Mutating a minibinder against an HSF-type DNA-binding domain-containing protein

The target is an HSF-type DNA-binding domain-containing protein from Brassicaceae.

Target sequence: MALNFPKGVSVFHMRIYKVVEDPSSDSVISWGKDNNSFVIWNLEEFTRRDIVGDFDCSRFSEFRSELRYYGFKRIKKGSGELEYGNEDFVRGQPERLKTMMIKAWRKNKAKFKARKAAEELQRLQI

Starting binder sequence: MKELYELFFEARRYLRRKARRIQEELDQADDIAFYFIEALEAGKSLEEAYRELEARARKVFGR

The predicted pose of the binder on its target:
């Protein structure tokens, strides 16, 4: 079954959705039980297959930073699993990926503007 | 016609692929993408904004 992404969805979002949906990857990474998260079941195999390379990342810490940038949250259910969710990352609803992008853009734009303002205030201190 | 958030993420991806995968350069790629959007919001043409983006990238990444 071919995945149909809305126009304008980022490469990152298409790739994470595709790898999580792909049944051939299920032993390593798949949808969480509630269909609004993903779980990395085997971090060693995830690393060995260089899945982070599909996201233009060189290491897992870089991939984690990208997840945070897009508003994914670590889900801690006490079992210690590497599970990440976002309200707009929903199995069967790829159209919501655009909403995630817009939310991330707005949040990070606000952070950028705040950092610029703080830098200007520092330059004005004598 | 592309929306500003679409242009932002395209520029961000392009710039991050030029970065040397150190956190400082990745952060600078993100900042350059926001400067590009600021230029567009200030009324500069797409061509002018891209020229500024490339000039900043050359200065920061050495290419």
């Amino acid at each position: 079954m071919a995945l149909n992404f809305p126009k304008g969805v980022s490469v990152f979002h298409m790739r994470i959705y595709k790898v999580v949906e792909d049944p051939s990857s299920d032993s390593v990474i798949s949808w969480g039980k509630d269909n609004n998260s993903f779980v990395i079941w085997n971090l060693e195999e995830f690393t060995r297959r260089d899945i982070v390379g599909d996201f233009d990342c060189s290491r897992f810490s870089e991939f984690r930073s990208e997840l945070r940038y897009y508003g994914f949250k670590r889900i801690k259910k006490g079992s210690g699993e590497l599970e990440y969710g976002n309200e707009d990352f929903v199995r069967g609803q790829p159209e919501r990926l655009k909403t995630m992008m817009i939310k991330a853009w707005r949040k990070n734009k606000a952070k950028f503007k705040a950092r610029k303002a703080a830098e200007e205030l520092q330059r004005l201190q004598i | 016609m592309k929306e500003l958030y679409e242009l932002f993420f395209e520029a961000r991806r392009y710039l991050r692929r030029k970065a040397r995968r150190i956190q400082e350069e990745l952060d600078q790629a993100d900042d350059i993408a926001f400067y590009f959007i600021e230029a567009l919001e200030a009324g500069k043409s797409l061509e002018e904004a891209y020229r500024e983006l490339e000039a900043r990238a050359r200065k920061v990444f050495g290419r």

All structures and outcomes here are computed predictions, plausible but unverified by measurement.

Problem: What happens when the binder takes Arg12 to Phe in helix 1, with Glu38 to Arg and Glu41 to Arg in helix 2?

Solution: Predicted binding is far weaker, so the starting design remains the baseline. There, Arg12 forms a salt bridge with target Glu66 and lies against Tyr69, while binder Glu38 and Glu41 pair with target Lys116 and Lys109. Two new arginines facing this lysine-rich helix may be repelled, but the variant cannot be placed reliably, and no mutation can be blamed alone.

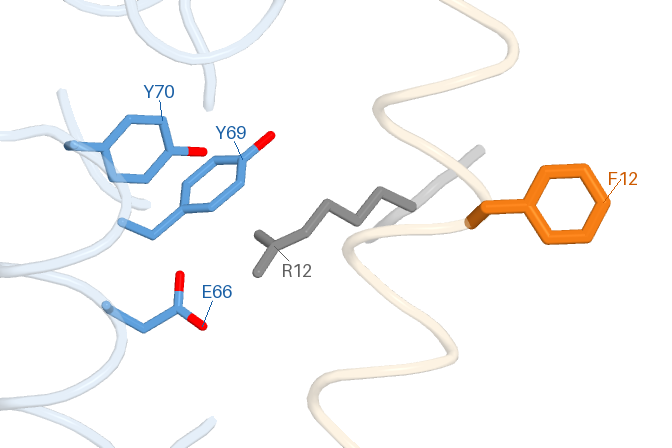
Arg12 to Phe beside target Glu66, Tyr69 and Tyr70, with the old side chain gray, the new one orange and target residues blue. The close-ups each come from a single predicted structure, whose polar contacts are dashed; only those that persist from model to model count as bonds in the text.

Problem: How does the binder fare with Tyr5 to Phe, Arg12 to Lys and Arg16 to Thr, all in helix 1?

Solution: It is a much poorer predicted binder, and the mutations are dropped. In the baseline, Tyr5 rests on target Lys98, Met101, Ile102 and Trp105, and both arginines pair with target Glu66. Phenylalanine keeps the ring and lysine the charge, so the short, neutral Thr16 is a plausible culprit, although the variant's position is too uncertain to check.

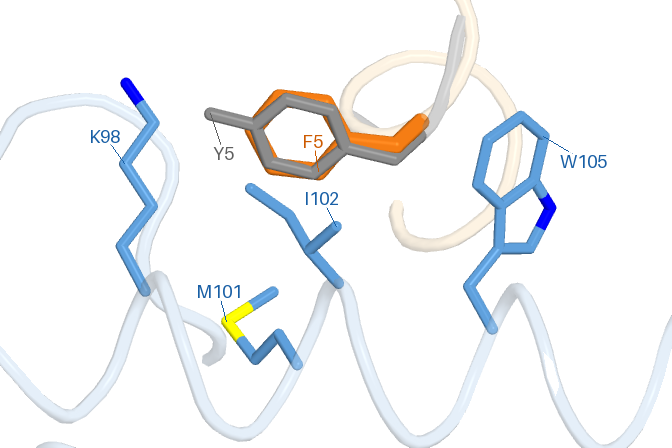
Tyr5 to Phe beside target Lys98, Met101, Ile102 and Trp105.

Problem: What follows from Phe9 to Val in binder helix 1, with Asp30 to Trp and Glu38 to Gln in helix 2?

Solution: The modelled interface deteriorates sharply, leaving no dependable bound arrangement, and the baseline stands. Phe9 sits among target Tyr69, Tyr70, Met101 and Trp105, a hydrophobic patch that valine is probably too small to fill. However, Gln38 also gives up the charge that pairs with target Lys116, and Trp30 adds bulk where aspartate only grazes target Tyr69.

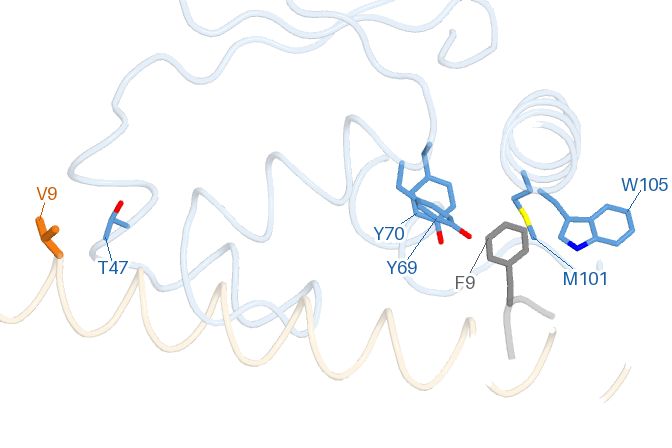
Phe9 to Val, overlaid on the earlier design's pose, with target Tyr69, Tyr70, Met101 and Trp105.

Problem: What does Arg56 to Leu, in binder helix 3, do?

Solution: The modelled interaction gets stronger, and Leu56 joins the baseline. Neither side chain keeps up any contact with the target. Elsewhere, binder Phe34 and Ile37 settle against target Trp105, while binder Leu4 leaves it. The benefit is presumably indirect, perhaps through a shift in how the binder's helices pack together.

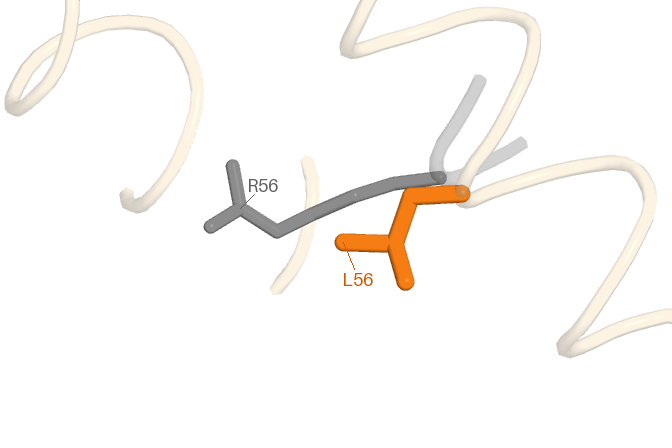
Binder Arg56 to Leu, with no target residue near enough to draw.

Problem: What is the effect of Glu38 to Asp alone, in binder helix 2?

Solution: Predicted binding is much weaker, so the baseline is unchanged. Glu38 forms a salt bridge with target Lys116, and aspartate carries the same charge on a side chain one carbon shorter. It may fall short of that lysine, but without a trustworthy placement of the variant, the contacts cannot explain so large a loss.

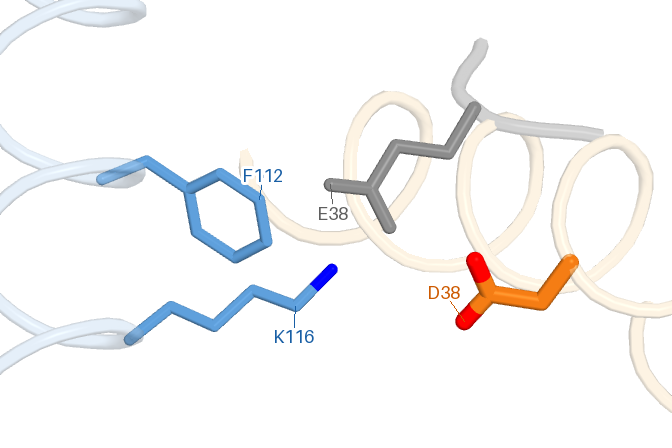
Glu38 to Asp, overlaid on the earlier design's pose, with target Phe112 and Lys116.

Problem: What if Glu38 to Asp comes with Ile22 to Thr in a binder loop and Asp30 to Ser in helix 2?

Solution: The modelled interface improves greatly, and all three mutations enter the baseline. Asp38 pairs with target Lys113 in place of Lys116. Position 22 still makes no lasting contact, and Ser30, like the aspartate, only brushes target Tyr69. Binder Glu6 gains a salt bridge to target Lys98, and binder Arg16 adds packing on target Glu66 and a hydrogen bond to the backbone of target Asp56. Binder Arg21 loses a backbone hydrogen bond with target Arg59. Since Asp38 alone fares badly, its effect evidently depends on one or both companions.

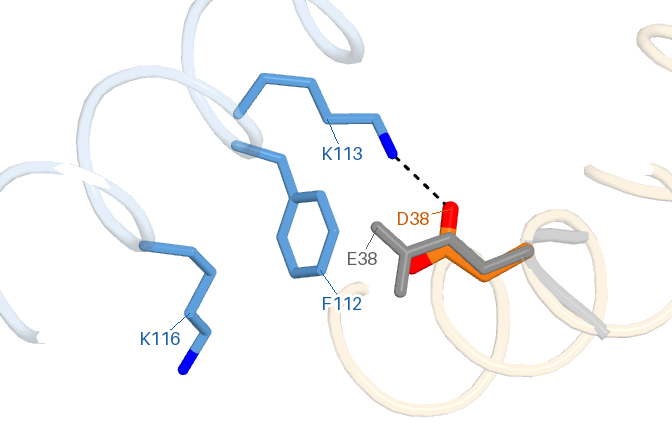
Glu38 to Asp beside target Phe112, Lys113 and Lys116.

Problem: How does the binder respond to Arg21 to Asn in the loop, plus Tyr35 to Phe and Glu41 to Lys in helix 2?

Solution: Predicted binding is about the same, and the baseline stays. Asn21 trades a hydrogen bond to the backbone of target Asp56 for one to Ser58, and leans on target Arg59 and Glu62. Phe35 still meets target Phe112 but lacks the hydroxyl that bonds to Lys116. Lys41 gives up the salt bridge with target Lys109. Gains, including a bridge from binder Arg16 to target Glu62, may offset these losses.

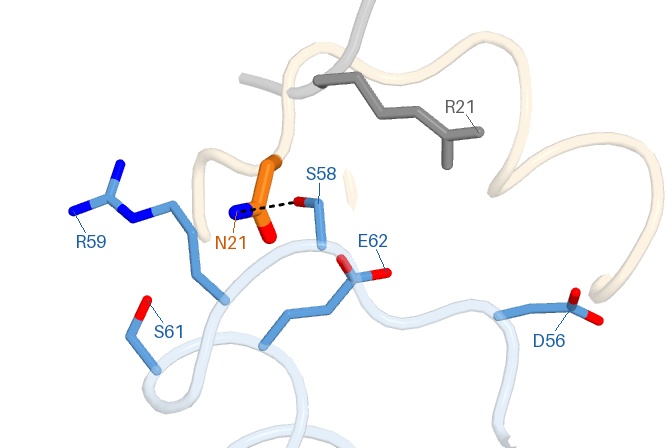
Arg21 to Asn beside target Asp56, Ser58, Arg59 and Glu62.

Problem: What comes of Glu6 to His, Arg13 to Tyr and Arg16 to Tyr in binder helix 1?

Solution: The result is a far poorer predicted binder and is set aside. His6 stays against target Gly8 but loses the salt bridge to Lys98. Tyr13 still touches target Val11, with a hydrogen bond replacing the bridge to Asp56. Tyr16 merely skims the surface where arginine holds target Glu66 and the Asp56 backbone. Removing these charge pairs together probably explains the loss, though their separate shares are unknown.

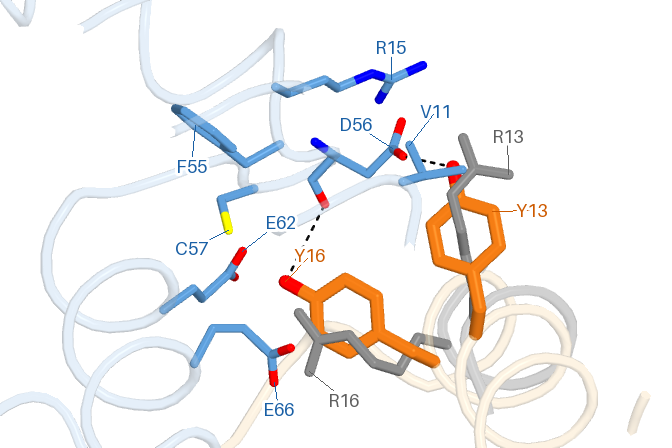
Arg16 to Tyr and Arg13 to Tyr beside target Val11, Arg15, Asp56, Glu62 and Glu66.

Problem: What about Tyr5 to Val and Arg13 to Leu in binder helix 1, with Leu26 to Phe in helix 2?

Solution: The modelled interaction holds roughly level, and none is kept. Val5 retains target Met101, Ile102 and Trp105 but misses Lys98, suggesting that a smaller hydrophobic group can serve. Leu13 loses target Val11 and the bridge to Asp56, yet removes a positive charge near target Arg15, although binder Arg17 now lies close to that residue. Phe26 rests on target Glu62 as leucine does.

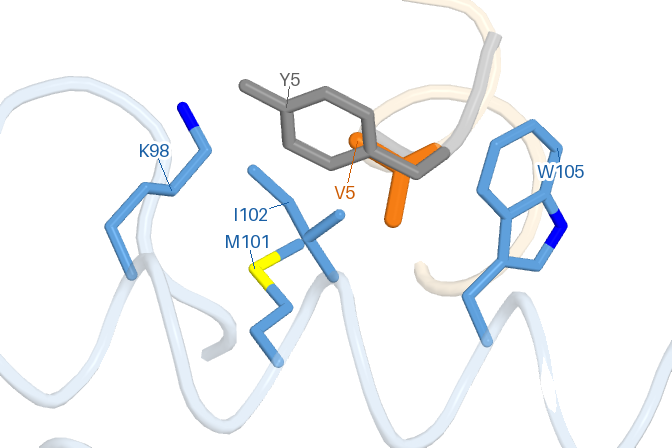
Tyr5 to Val beside target Lys98, Met101, Ile102 and Trp105.

Problem: What does reversing a charge in the binder loop, Arg21 to Glu, bring?

Solution: Predicted binding hardly changes, so Arg21 stays. Glutamate swaps the hydrogen bond to the backbone of target Asp56 for a salt bridge with target Arg59, while binder Glu6 loses its bridge to target Lys98. This part of the target appears to offer a partner for either charge.

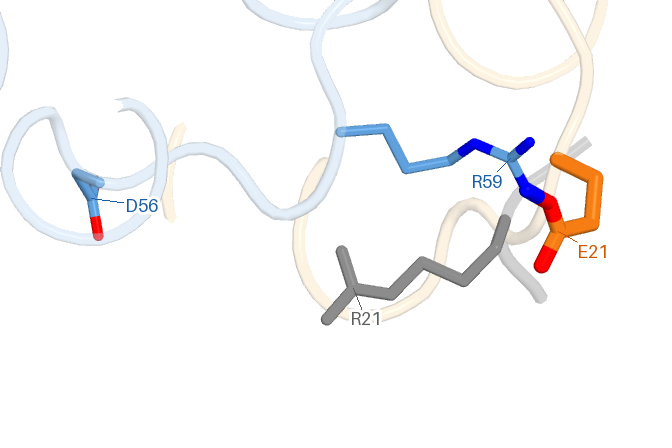
Arg21 to Glu beside target Asp56 and Arg59.

Problem: How does Arg12 to Tyr, in binder helix 1, compare with the baseline?

Solution: It is a comparable predicted binder and is not adopted. Arginine bridges to target Glu66, lies on Tyr69 and hydrogen-bonds to Tyr70. Tyrosine contacts the first two and hydrogen-bonds to Glu66, while binder Ser30 gains a hydrogen bond to target Tyr69. A positive charge at position 12 thus seems dispensable.

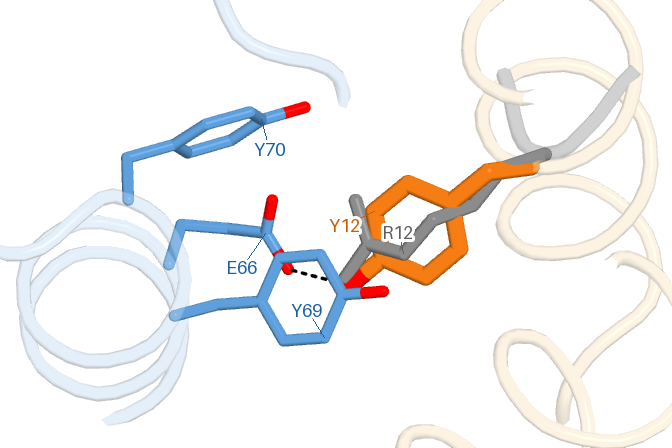
Arg12 to Tyr beside target Glu66, Tyr69 and Tyr70.

Problem: And what of Arg12 to Leu at the same site?

Solution: The modelled interaction is about as strong as the baseline's, which keeps Arg12. Leucine retains only the packing against target Tyr69, a contact it shares with arginine and tyrosine. Binder Arg21 picks up a salt bridge with target Glu66, which may compensate for the lost one.

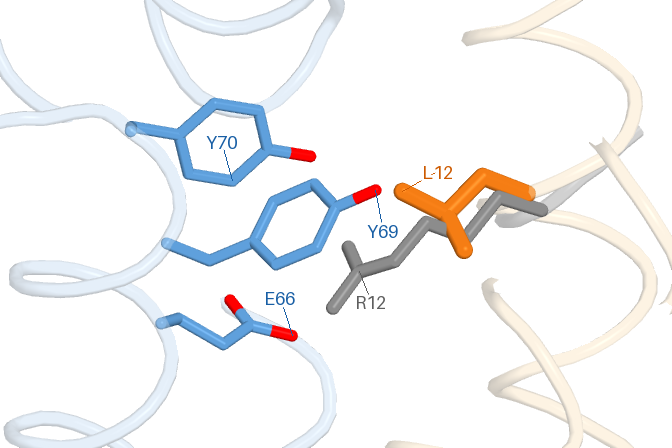
Arg12 to Leu beside target Glu66, Tyr69 and Tyr70.

Problem: What happens with Asp38 to Tyr in binder helix 2?

Solution: Predicted binding is essentially unchanged, and Asp38 remains. The salt bridge with target Lys113 disappears, and the new ring lies against target Phe112. Aromatic packing may be a fair exchange for an ion pair here.

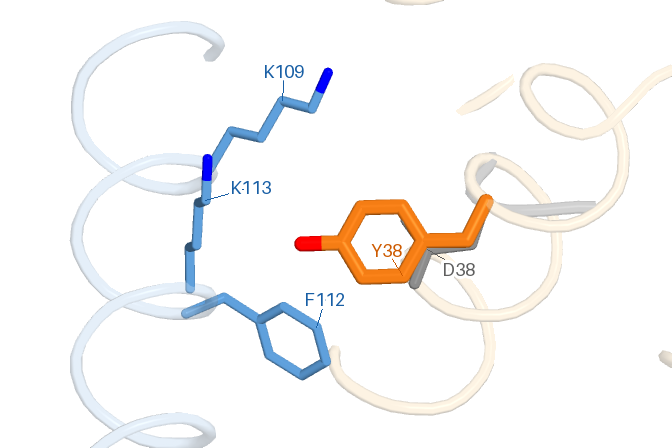
Asp38 to Tyr beside target Lys109, Phe112 and Lys113.

Problem: What does a trial of Asp31 to Gly, in binder helix 2, show?

Solution: The modelled interface is about as good as before, and the baseline stands. Aspartate touches target Phe112 and pairs with Arg115, whereas glycine, lacking a side chain, scarcely reaches Phe112. Binder Arg16 gains a hydrogen bond to the backbone of target Phe55. Either this compensates or the lost contacts contribute little.

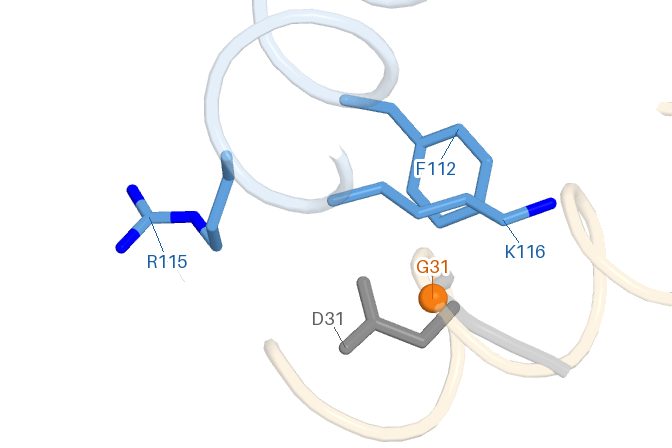
Asp31 to Gly beside target Phe112, Arg115 and Lys116.

Problem: How does Asp31 to Val fare at that position?

Solution: Predicted binding again stays level, and valine is not carried forward. It rests against target Arg115 without a salt bridge and loses the contact with Phe112. Together with glycine, it suggests that position 31 does not need a negative charge.

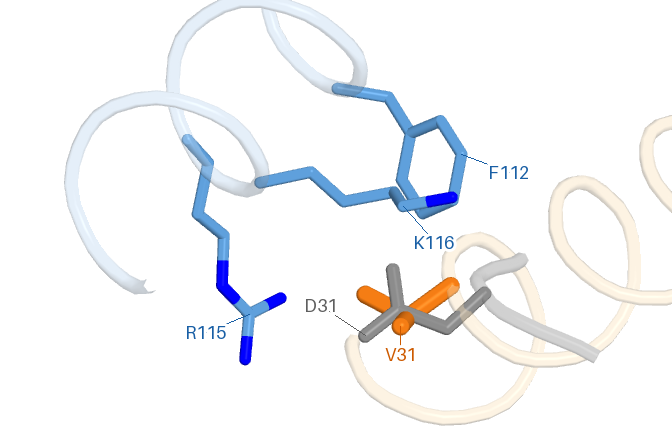
Asp31 to Val beside target Phe112, Arg115 and Lys116.

Problem: What results from Leu4 to Phe, near the start of binder helix 1?

Solution: The modelled interaction is much the same, so Leu4 stays. In the current baseline, leucine sits against target Trp105, which phenylalanine only grazes. Binder Arg12 also loses its hydrogen bond to target Tyr70. The larger ring apparently finds no extra packing.

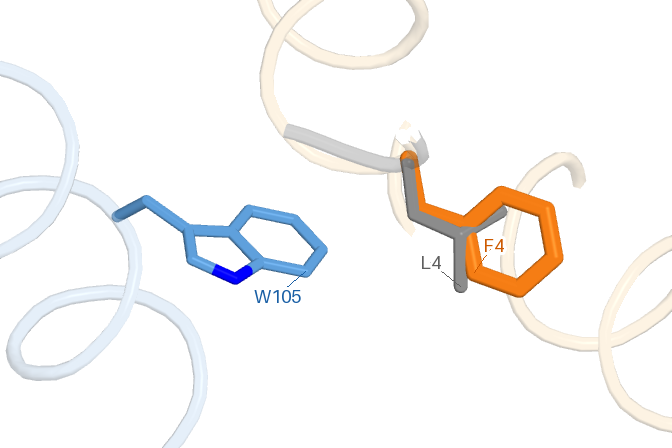
Leu4 to Phe beside target Trp105.

The best design overall carries Ile22 to Thr, Asp30 to Ser, Glu38 to Asp and Arg56 to Leu. It is a far better predicted binder than the start, with a confidently modelled interface.

Final binder sequence: MKELYELFFEARRYLRRKARRTQEELDQASDIAFYFIDALEAGKSLEEAYRELEALARKVFGR

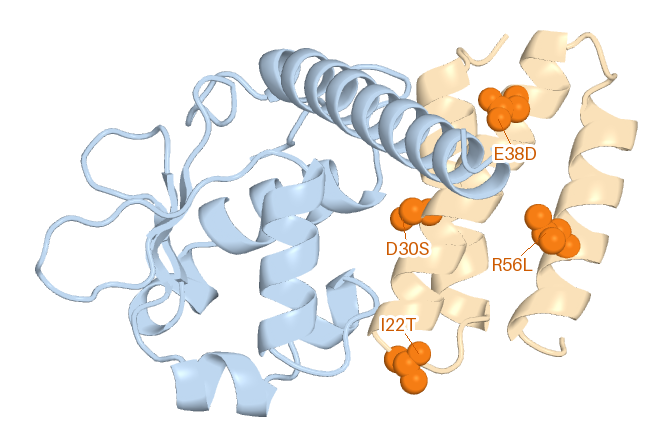
The final complex, with the target pale blue, the binder pale orange and side chains that differ from the start as orange spheres.

Against this target, the predictions favor hydrophobic side chains covering target Tyr69, Tyr70, Met101, Trp105 and Phe112, supplied by binder Tyr5, Phe8, Phe9, Phe34 and Tyr35. Valine appears acceptable at position 5, while a large ring looks safer at 9. They also favor positive charge facing target Asp56 and Glu66, supplied by binder Arg12, Arg13, Arg16 and Arg17. Both variants lacking Arg16 are much poorer predicted binders, though neither it nor Phe9 is mutated alone.

Binder positions 4, 12, 21 and 31 accept other side chains with little predicted effect. At position 38, the predictions favor aspartate or tyrosine in the company of Thr22 and Ser30, and away from the interface they favor Leu56. They argue against Asp38 without those companions, against removing several helix 1 salt bridges at once and, tentatively, against placing positive charges at both 38 and 41, opposite the target's lysine-rich helix.